Biochemist: This site on a glutaredoxin from lamiids sets exposed aromatic rings and a proline beside charged side chains and open backbone. How does an antibody Fv cover the greasy parts while satisfying the polar ones? Here are the sequences, numbered sequentially along each chain.

Target: MALAKAKEIVSGNPVVVFSKTYCPFCVSAKDLLSTLGASFKAVELDSENEIHAALAEWTGQRTLPNVFISGKHIGGCDSTTTLHREGNLVPMLTEAGALAKSNEVVS

Starting design: VH: EVQLQQSGAEVVRSGASVKLSCTASGFPVSKAAIHWVKQRPEKGLEWIGWILFGDNIRYVPKFQGKATMTADTSSNTAYLQLSSLTSEDTAVYYCNAETQPNDTPRFYWGQGTLVTVSA VL: DIVMTQSQKFMSTSVGDRVSITCKASQNIAGNLAWYQQKPGQSPKLMIYSANTRYTGVPDRFTGSGSGTDFTLTISNMQSEDLADYFCQQVYSLPLTFGAGTKLELK

A model of the two together, with the target as the first chain:
């Protein structure tokens, strides 16, 4: 039940951030996505112990945030930030439909 | 080696201020959630607040105005300043850090700093 | 504020015993509970996080259990080095709060 629910959420949204309200690393990851202008679904697990446990078993990641883009497990705050630093996050968000593709001419 | 090294014991006069340090080795304070905790034998452990990633600060209300947390990323050090000291401030003060390198949780505690407030 | 209650301040035990230390939260915190060990003159050491996950290096004789409001730290096959104070901490909401501790003593 919990795993099926987690998979349904992931498949139904271009970007999903499993999170806790007062988790510093969750806030940081959500802030990065917001600063980039990305659309994402935040799923707060403050009282959702079973979904958190299912994510850990499914992905091998016990920490939050737990980030998915186009159904693909990205990782947590460090992984998401690293993708951005390497220039890979914005293209992934764009391909997922969470950011508008740029049509602007670069001079 | 990963560690948090705290500054040495302090004996300070009532009404004075003291600034305690907590220096990280093996991870940057800019990637850490740093907590400060006060311990007195009869009062147990009290969370003072946190300084996240070097700049996002939250205090427990009773420590607002008493405690000031800062961080210096160039020296990789977090600080706790205690002002207007009274006998109630006599305690051991701990820093602790949470980091998530490669999305794996790591937790470290400093060795503690004893602050003794004298008349 | 969430109050964490450890009803027994002291527990007498012997090497080889099975010991259970309890912690009760004043409200539902799901699985947002940590256990710490503290020996005289030392800083606290994290033993269990997320109610039931052993931290790196913690012997498997330490087991955390419970969810919601009632939590237990169980030490199977008690060893002399396990004599210490044990504190629970809730990490569900701010301010983060600790139990008053349970000190294990030799019988």
């Amino acid at each position: 039940m919990a795993l099926a629910k987690a998979k349904e959420i992931v498949s139904g949204n271009p970007v999903v951030v499993f999170s806790k309200t007062y988790c510093p690393f969750c806030v940081s990851a959500k802030d990065l996505l917001s600063t980039l202008g990305a659309s994402f679904k935040a799923v707060e697990l403050d009282s959702e112990n079973e979904i958190h446990a299912a994510l850990a078993e499914w992905t091998g990641q016990r920490t939050l945030p737990n980030v998915f883009i186009s159904g693909k497990h990205i990782g947590g705050c460090d992984s998401t930030t690293t993708l951005h630093r390497e220039g890979n996050l914005v293209p992934m968000l764009t391909e997922a439909g969470a950011l508008a593709k740029s049509n602007e001419v670069v001079s | 080696e990963v560690q948090l090294q705290q500054s040495g014991a302090e004996v300070v006069r009532s009404g004075a201020s003291v600034k305690l340090s907590c220096t990280a080795s093996g991870f940057p304070v800019s990637k850490a959630a740093i907590h400060w905790v006060k311990q007195r034998p009869e009062k147990g452990l009290e969370w003072i607040g946190w300084i996240l990633f070097g700049d996002n600060i939250r205090y427990v209300p009773k420590f607002q105005g008493k405690a000031t947390m800062t961080a210096d990323t160039s020296s990789n050090t977090a600080y706790l300043q205690l002002s207007s000291l009274t006998s109630e401030d006599t305690a051991v003060y701990y820093c602790n850090a949470e980091t998530q390198p490669n999305d794996t949780p790591r937790f470290y505690w400093g060795q503690g700093t004893l602050v003794t407030v004298s008349a | 504020d969430i109050v964490m209650t450890q009803s027994q301040k002291f527990m007498s035990t012997s090497v080889g015993d099975r010991v259970s230390i309890t912690c009760k939260a004043s409200q539902n915190i799901a699985g947002n509970l940590a256990w710490y060990q503290q020996k005289p003159g030392q800083s606290p050491k994290l033993m269990i996080y997320s109610a039931n996950t052993r931290y790196t290096g913690v012997p498997d004789r330490f087991t955390g259990s419970g969810s919601g409001t009632d939590f237990t730290l169980t030490i199977s096959n008690m060893q002399s080095e396990d004599l210490a104070d044990y504190f629970c901490q809730q990490v569900y909401s701010l301010p983060l709060t600790f139990g008053a501790g349970t000190k294990l003593e030799l019988k």

Structural biologist: Every structure and binding effect we discuss is computed, with no laboratory measurement behind it. Initially, heavy-chain Ala33, Trp50, Leu52 and Phe53 surround target Pro24, while CDR-H3 reaches from Phe25 to the stretch between Gly75 and Ser79. The light chain meets target Lys20, Tyr22, Asp46 and Ser47. Each mutant is built on the running best and compared with it.

Biochemist: Does light-chain Tyr49→Arg impair binding?

Structural biologist: No, predicted binding is left intact. Neither side chain holds a steady target contact from this framework position. Heavy-chain Gln100 loses its hydrogen bond to target Leu64, and Asp103 its packing on Gln61, at no evident cost. The starting design remains the running best.

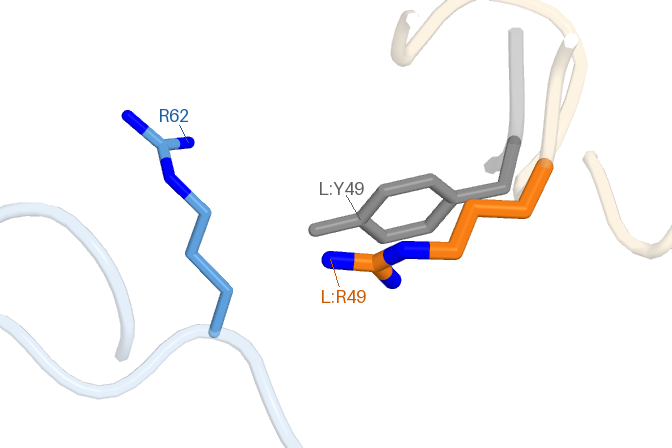
Light-chain Tyr49→Arg with target Arg62, showing the old side chain in gray, the new in orange and the target residue in blue. Dashes in these pictures mark polar contacts in a single prediction; a bond that most other predictions lack is treated as absent in the text.

Biochemist: Does heavy-chain Ala33→Lys render the binder less effective?

Structural biologist: Yes, less effective in the prediction, so it is dropped. In CDR-H1, alanine rests against target Pro24. Lysine hydrogen-bonds to that residue's backbone and to Ser28, and lies against Phe25, but the binder sits differently. I infer that a charge is awkward beside these nonpolar rings.

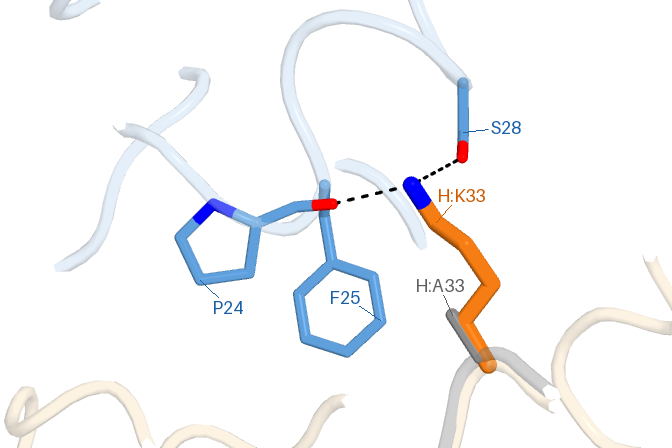
Heavy-chain Ala33→Lys with target Pro24, Phe25 and Ser28, the old binder overlaid on the new pose.

Biochemist: I'm thinking about light-chain Tyr92→Phe. Worth it?

Structural biologist: Not for binding; no change is expected, and tyrosine stays. The CDR-L3 ring still meets target Asp46 but loses its hydrogen bond to Ser47, and neighboring Ser93 leaves target Tyr22. The hydroxyl seems dispensable, perhaps because water serves Ser47 equally well.

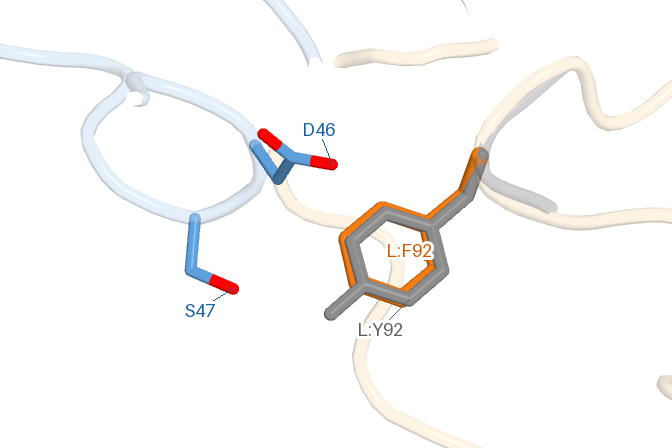
Light-chain Tyr92→Phe with target Asp46 and Ser47.

Biochemist: Does heavy-chain Glu98→Val weaken binding?

Structural biologist: No, modelled binding is about the same. Both residues touch target Phe25 from CDR-H3, suggesting that modest packing suffices and the charge is optional. Glutamate stays.

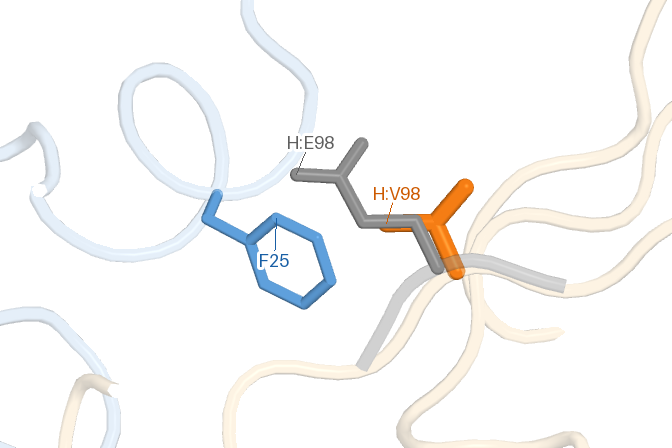
Heavy-chain Glu98→Val with target Phe25.

Biochemist: Is the binder less effective with heavy-chain Gln100→Tyr?

Structural biologist: Yes, predicted binding falls, and we keep glutamine. Tyrosine preserves this CDR-H3 residue's packing on target Phe25 and Thr63 but loses the hydrogen bond to the Leu64 backbone. Heavy-chain Ala33 gains contact with Phe25, while Phe53 leaves Pro24 and Asp103 loses Gln61 and the Asp78 backbone. The Leu64 bond also vanishes harmlessly with light-chain Tyr49→Arg, so I suspect the ring's bulk matters too.

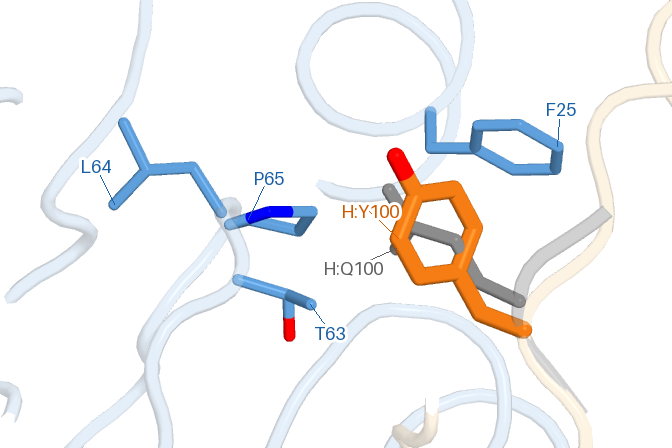
Heavy-chain Gln100→Tyr with target Phe25, Thr63, Leu64 and Pro65.

Biochemist: What about heavy-chain Pro101→Leu? Worth it?

Structural biologist: Probably, yes. A gain is predicted, making this the running best. Both residues only graze target Asp78, and heavy-chain Asp103 loses its packing on Gln61, so the contacts don't explain it. Replacing proline might let CDR-H3 settle more comfortably.

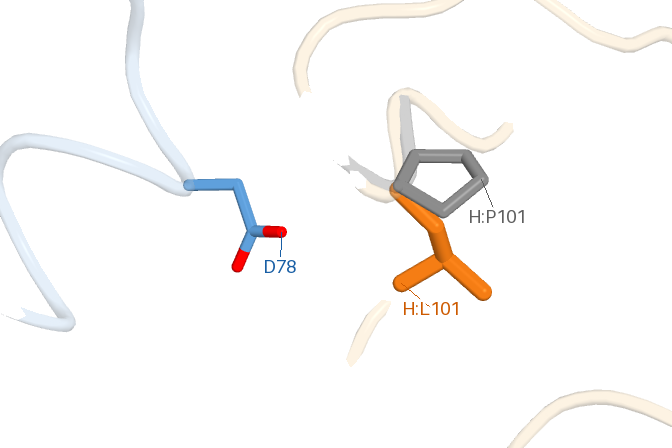
Heavy-chain Pro101→Leu with target Asp78.

Biochemist: Does heavy-chain Asn102→Asp impair binding?

Structural biologist: No, computed binding holds about level, though the pose shifts. The backbone of this CDR-H3 residue stops hydrogen-bonding to target Asp78, and neighboring Asp103 lets go of Thr63 and Gly76. Meanwhile heavy-chain Trp50 gains target Val27, Phe53 reaches Cys77, and Arg58 forms a salt bridge with Asp31. These changes may cancel out. Asparagine stays.

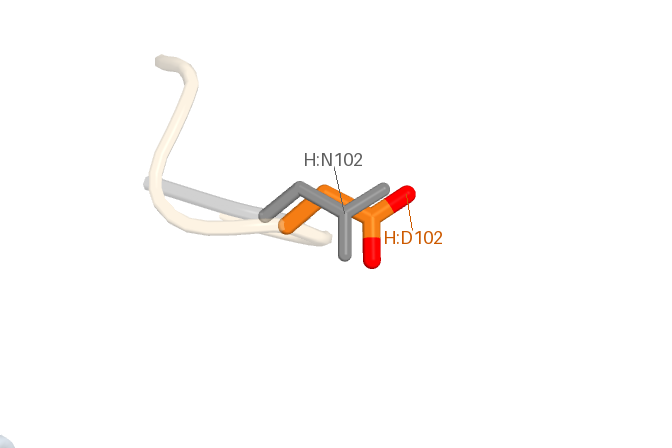
Heavy-chain Asn102→Asp, the old binder overlaid on the new pose, with no target residue near enough to draw.

Biochemist: Does heavy-chain Leu52→Tyr make the binder less effective?

Structural biologist: No, it is predicted to be more effective, and becomes the running best. In CDR-H2, leucine touches only target Pro24, whereas tyrosine also covers Phe25 and Ser28. A broad ring plausibly suits this helical surface. Heavy-chain Trp50 picks up target Cys23, and Asn56 hydrogen-bonds to the Pro24 backbone. Heavy-chain Asp103 regains Gln61 but loses its bonds to the backbone of Asp78 and Ser79.

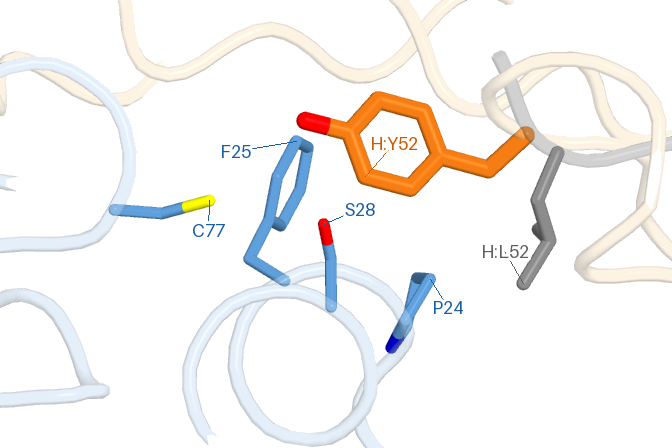
Heavy-chain Leu52→Tyr with target Pro24, Phe25, Ser28 and Cys77.

Biochemist: Is heavy-chain Asn56→His worth making?

Structural biologist: Probably not; binding is predicted to fall sharply. This CDR-H2 residue gives up the Pro24 backbone bond and leans on target Ser28 and Asp31. Heavy-chain Trp50 trades target Tyr22 and Cys23 for Val27, while light-chain Val91 and Leu96 replace Ser93 against Tyr22. The larger side chain seems to disturb the surrounding packing, so we keep asparagine.

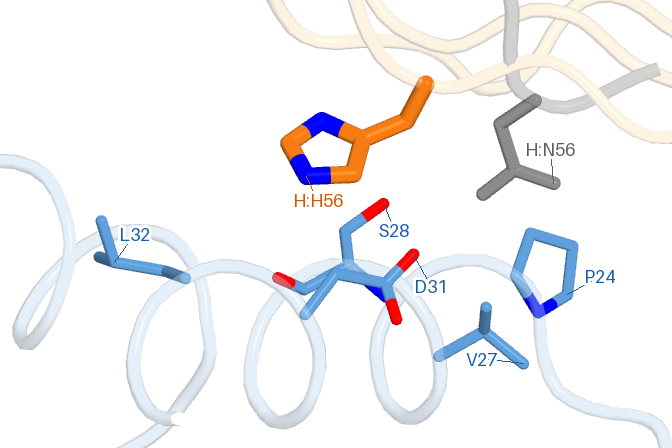
Heavy-chain Asn56→His with target Pro24, Val27, Ser28, Asp31 and Leu32.

Biochemist: Does heavy-chain Asp103→His hurt binding?

Structural biologist: Yes, predicted binding is impaired, and aspartate stays. From CDR-H3, its side chain hydrogen-bonds to target Ser79 and the Gly76 backbone, and its own backbone bonds to Thr63. Histidine loses all these, keeping the Gln61 packing and adding a backbone-to-backbone bond with Arg62. A small carboxylate probably fits better here, where a target helix begins and backbone NH groups are typically exposed.

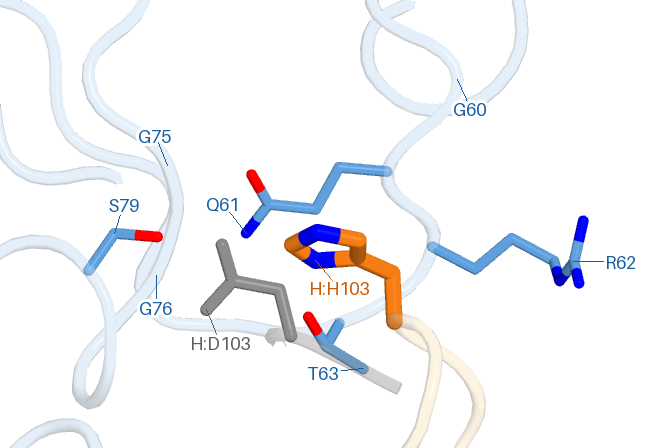
Heavy-chain Asp103→His with target Gln61, Arg62, Thr63, Gly76 and Ser79.

Biochemist: Does heavy-chain Leu101→Lys render the binder less effective?

Structural biologist: Yes, far less effective by prediction, so leucine stays. You might expect a salt bridge with target Asp78, which leucine brushes, but lysine finds no lasting partner. Heavy-chain Trp50 also leaves target Cys23. Such small contact changes hardly explain so large a drop.

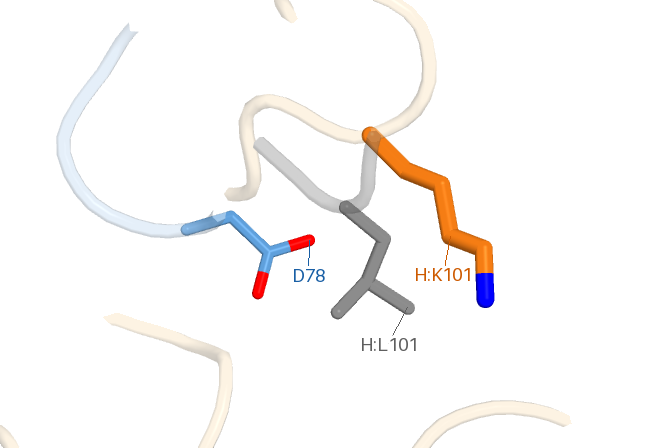
Heavy-chain Leu101→Lys with target Asp78.

Biochemist: I'm considering heavy-chain Glu98→Phe. Worth it?

Structural biologist: Probably not; a large loss is predicted, and glutamate stays. Both pack against target Phe25, so the contacts offer no explanation. Since valine is tolerated in the starting design, the ring may simply be too big.

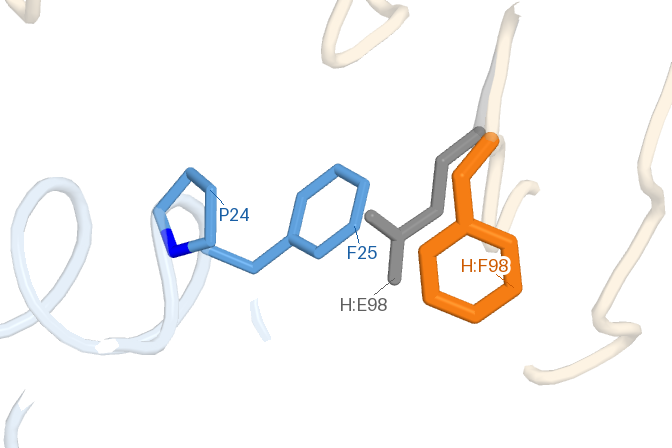
Heavy-chain Glu98→Phe with target Pro24 and Phe25.

Biochemist: Does heavy-chain Ala33→Leu impair binding?

Structural biologist: No, it improves predicted binding and becomes the running best. Alanine by now touches both target Pro24 and Phe25, and leucine presumably fills that space better, without lysine's charge. Heavy-chain Asn56 swaps its Pro24 hydrogen bond for packing, and Asp103 recovers the Ser79 backbone. Heavy-chain Trp50 leaves target Cys23, and light-chain Ser93 leaves Tyr22.

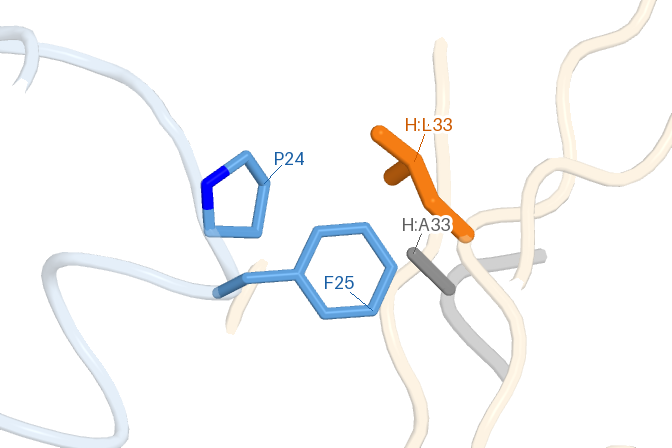
Heavy-chain Ala33→Leu with target Pro24 and Phe25.

Biochemist: Is the binder less effective with heavy-chain Asp103→Asn?

Structural biologist: Yes, much less effective in the model, so it is dropped. Asparagine keeps the packing on target Gln61 and the bond to the Gly76 backbone, but loses the Thr63 and Ser79 bonds and the packing on Gly75 and Gly76. Its size is nearly the same, which points to a need for the charge, or for both oxygens as acceptors.

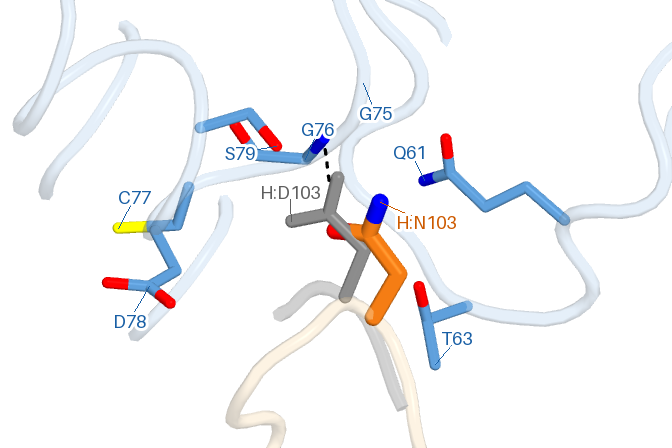
Heavy-chain Asp103→Asn with target Gln61, Thr63, Gly75, Gly76 and Ser79.

Biochemist: And heavy-chain Asp103→Glu, is that worthwhile?

Structural biologist: Probably not; binding is predicted to fall, and aspartate stays. Glutamate keeps the packing and the bonds to target Gly76 and Ser79, and adds one to the Asp78 backbone. But it brings its charge close to Asp78's own and loses the Thr63 bond, while heavy-chain Gln100 releases target Leu64. Length apparently matters as well as charge.

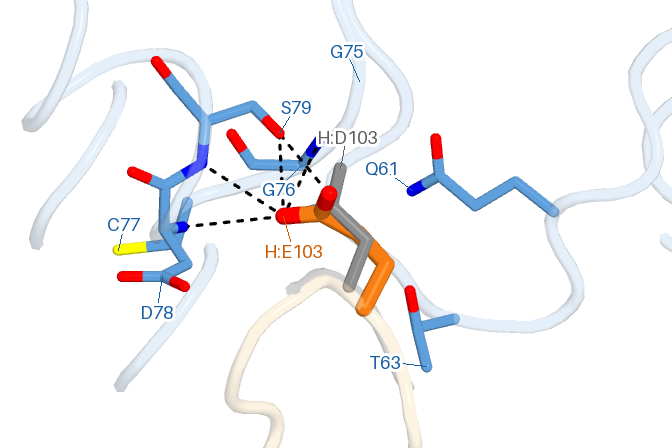
Heavy-chain Asp103→Glu with target Thr63, Gly76, Asp78 and Ser79.

Biochemist: Does heavy-chain Leu101→Val weaken binding?

Structural biologist: Yes, severely in the prediction, so we keep leucine. Valine loses the glancing contact with target Asp78. Heavy-chain Lys31 loses its salt bridge to that residue, Asp103 releases the Ser79 backbone, and light-chain Ala30 leaves target Ser47. Being nonpolar seems insufficient; branching next to the backbone may reshape the loop.

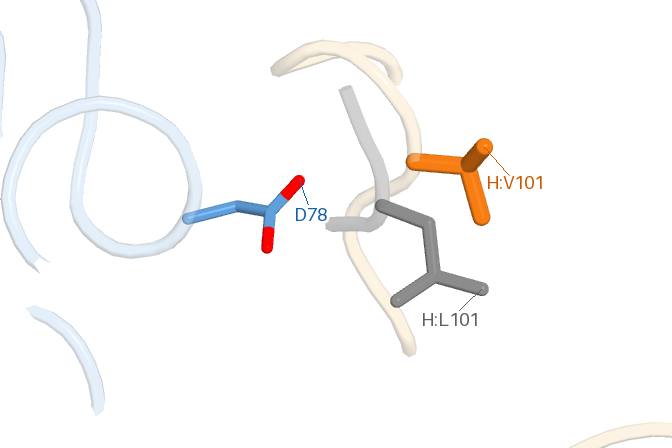
Heavy-chain Leu101→Val with target Asp78.

Biochemist: Does heavy-chain Leu101→Asp render the binder less effective?

Structural biologist: Yes, it is predicted to be far less effective, and is dropped. The complex cannot be modelled with confidence, so I can't say what replaces leucine's light touch on target Asp78. Repulsion is conceivable, but lysine and valine also fare badly, suggesting that the loop favors leucine's particular shape.

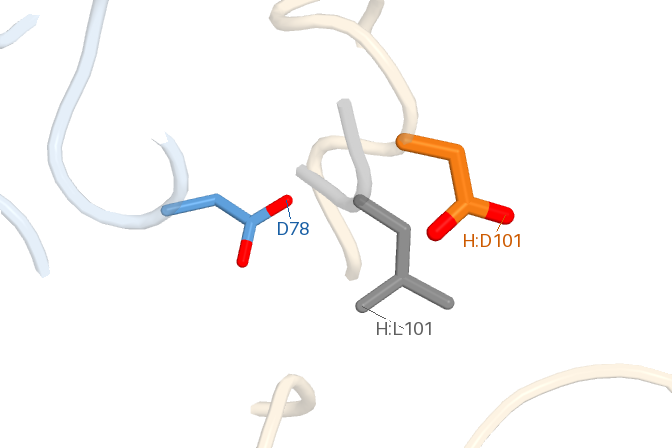
Heavy-chain Leu101→Asp with target Asp78.

Biochemist: Which design comes out best overall?

Structural biologist: The one with heavy-chain Ala33→Leu/Leu52→Tyr/Pro101→Leu. It is predicted to bind far better than the starting design, with a confidently modelled interface.

Final design: VH: EVQLQQSGAEVVRSGASVKLSCTASGFPVSKALIHWVKQRPEKGLEWIGWIYFGDNIRYVPKFQGKATMTADTSSNTAYLQLSSLTSEDTAVYYCNAETQLNDTPRFYWGQGTLVTVSA VL: DIVMTQSQKFMSTSVGDRVSITCKASQNIAGNLAWYQQKPGQSPKLMIYSANTRYTGVPDRFTGSGSGTDFTLTISNMQSEDLADYFCQQVYSLPLTFGAGTKLELK

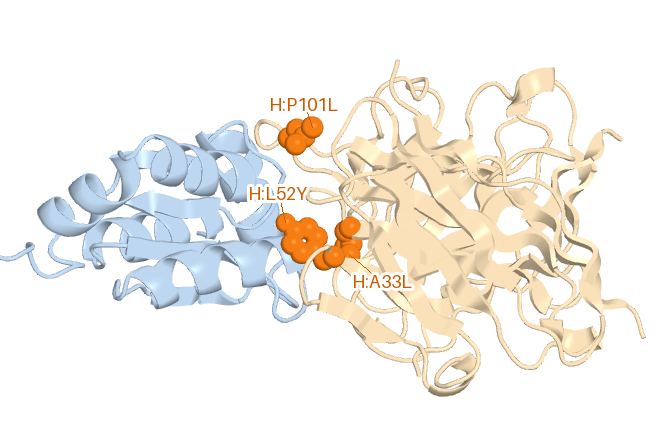
The final complex, with the target pale blue, the binder pale orange and side chains that differ from the start as orange spheres.

Biochemist: So what does this target want from a binder?

Structural biologist: The predictions favor close, uncharged cover over target Pro24 and Phe25, from leucine at heavy-chain 33 and tyrosine at 52, with Trp50 and a compact Asn56 alongside. At the polar patch around target Gly76 and Ser79, they favor aspartate at heavy-chain 103, apparently for both charge and length. They also prefer glutamine at heavy-chain 100 and leucine at 101, although the latter hardly meets the target.

Heavy-chain Lys31 pairs with target Asp78, and light-chain Asn32 bonds to Lys20 and Asp46, but neither is varied here. Light-chain 49 and 92 and heavy-chain 102 tolerate the substitutions tried, as heavy-chain 98 does valine. On the heavy chain, the predictions argue against lysine at 33, rings at 56, 98 or 100, charge or valine at 101, and histidine, asparagine or glutamate at 103.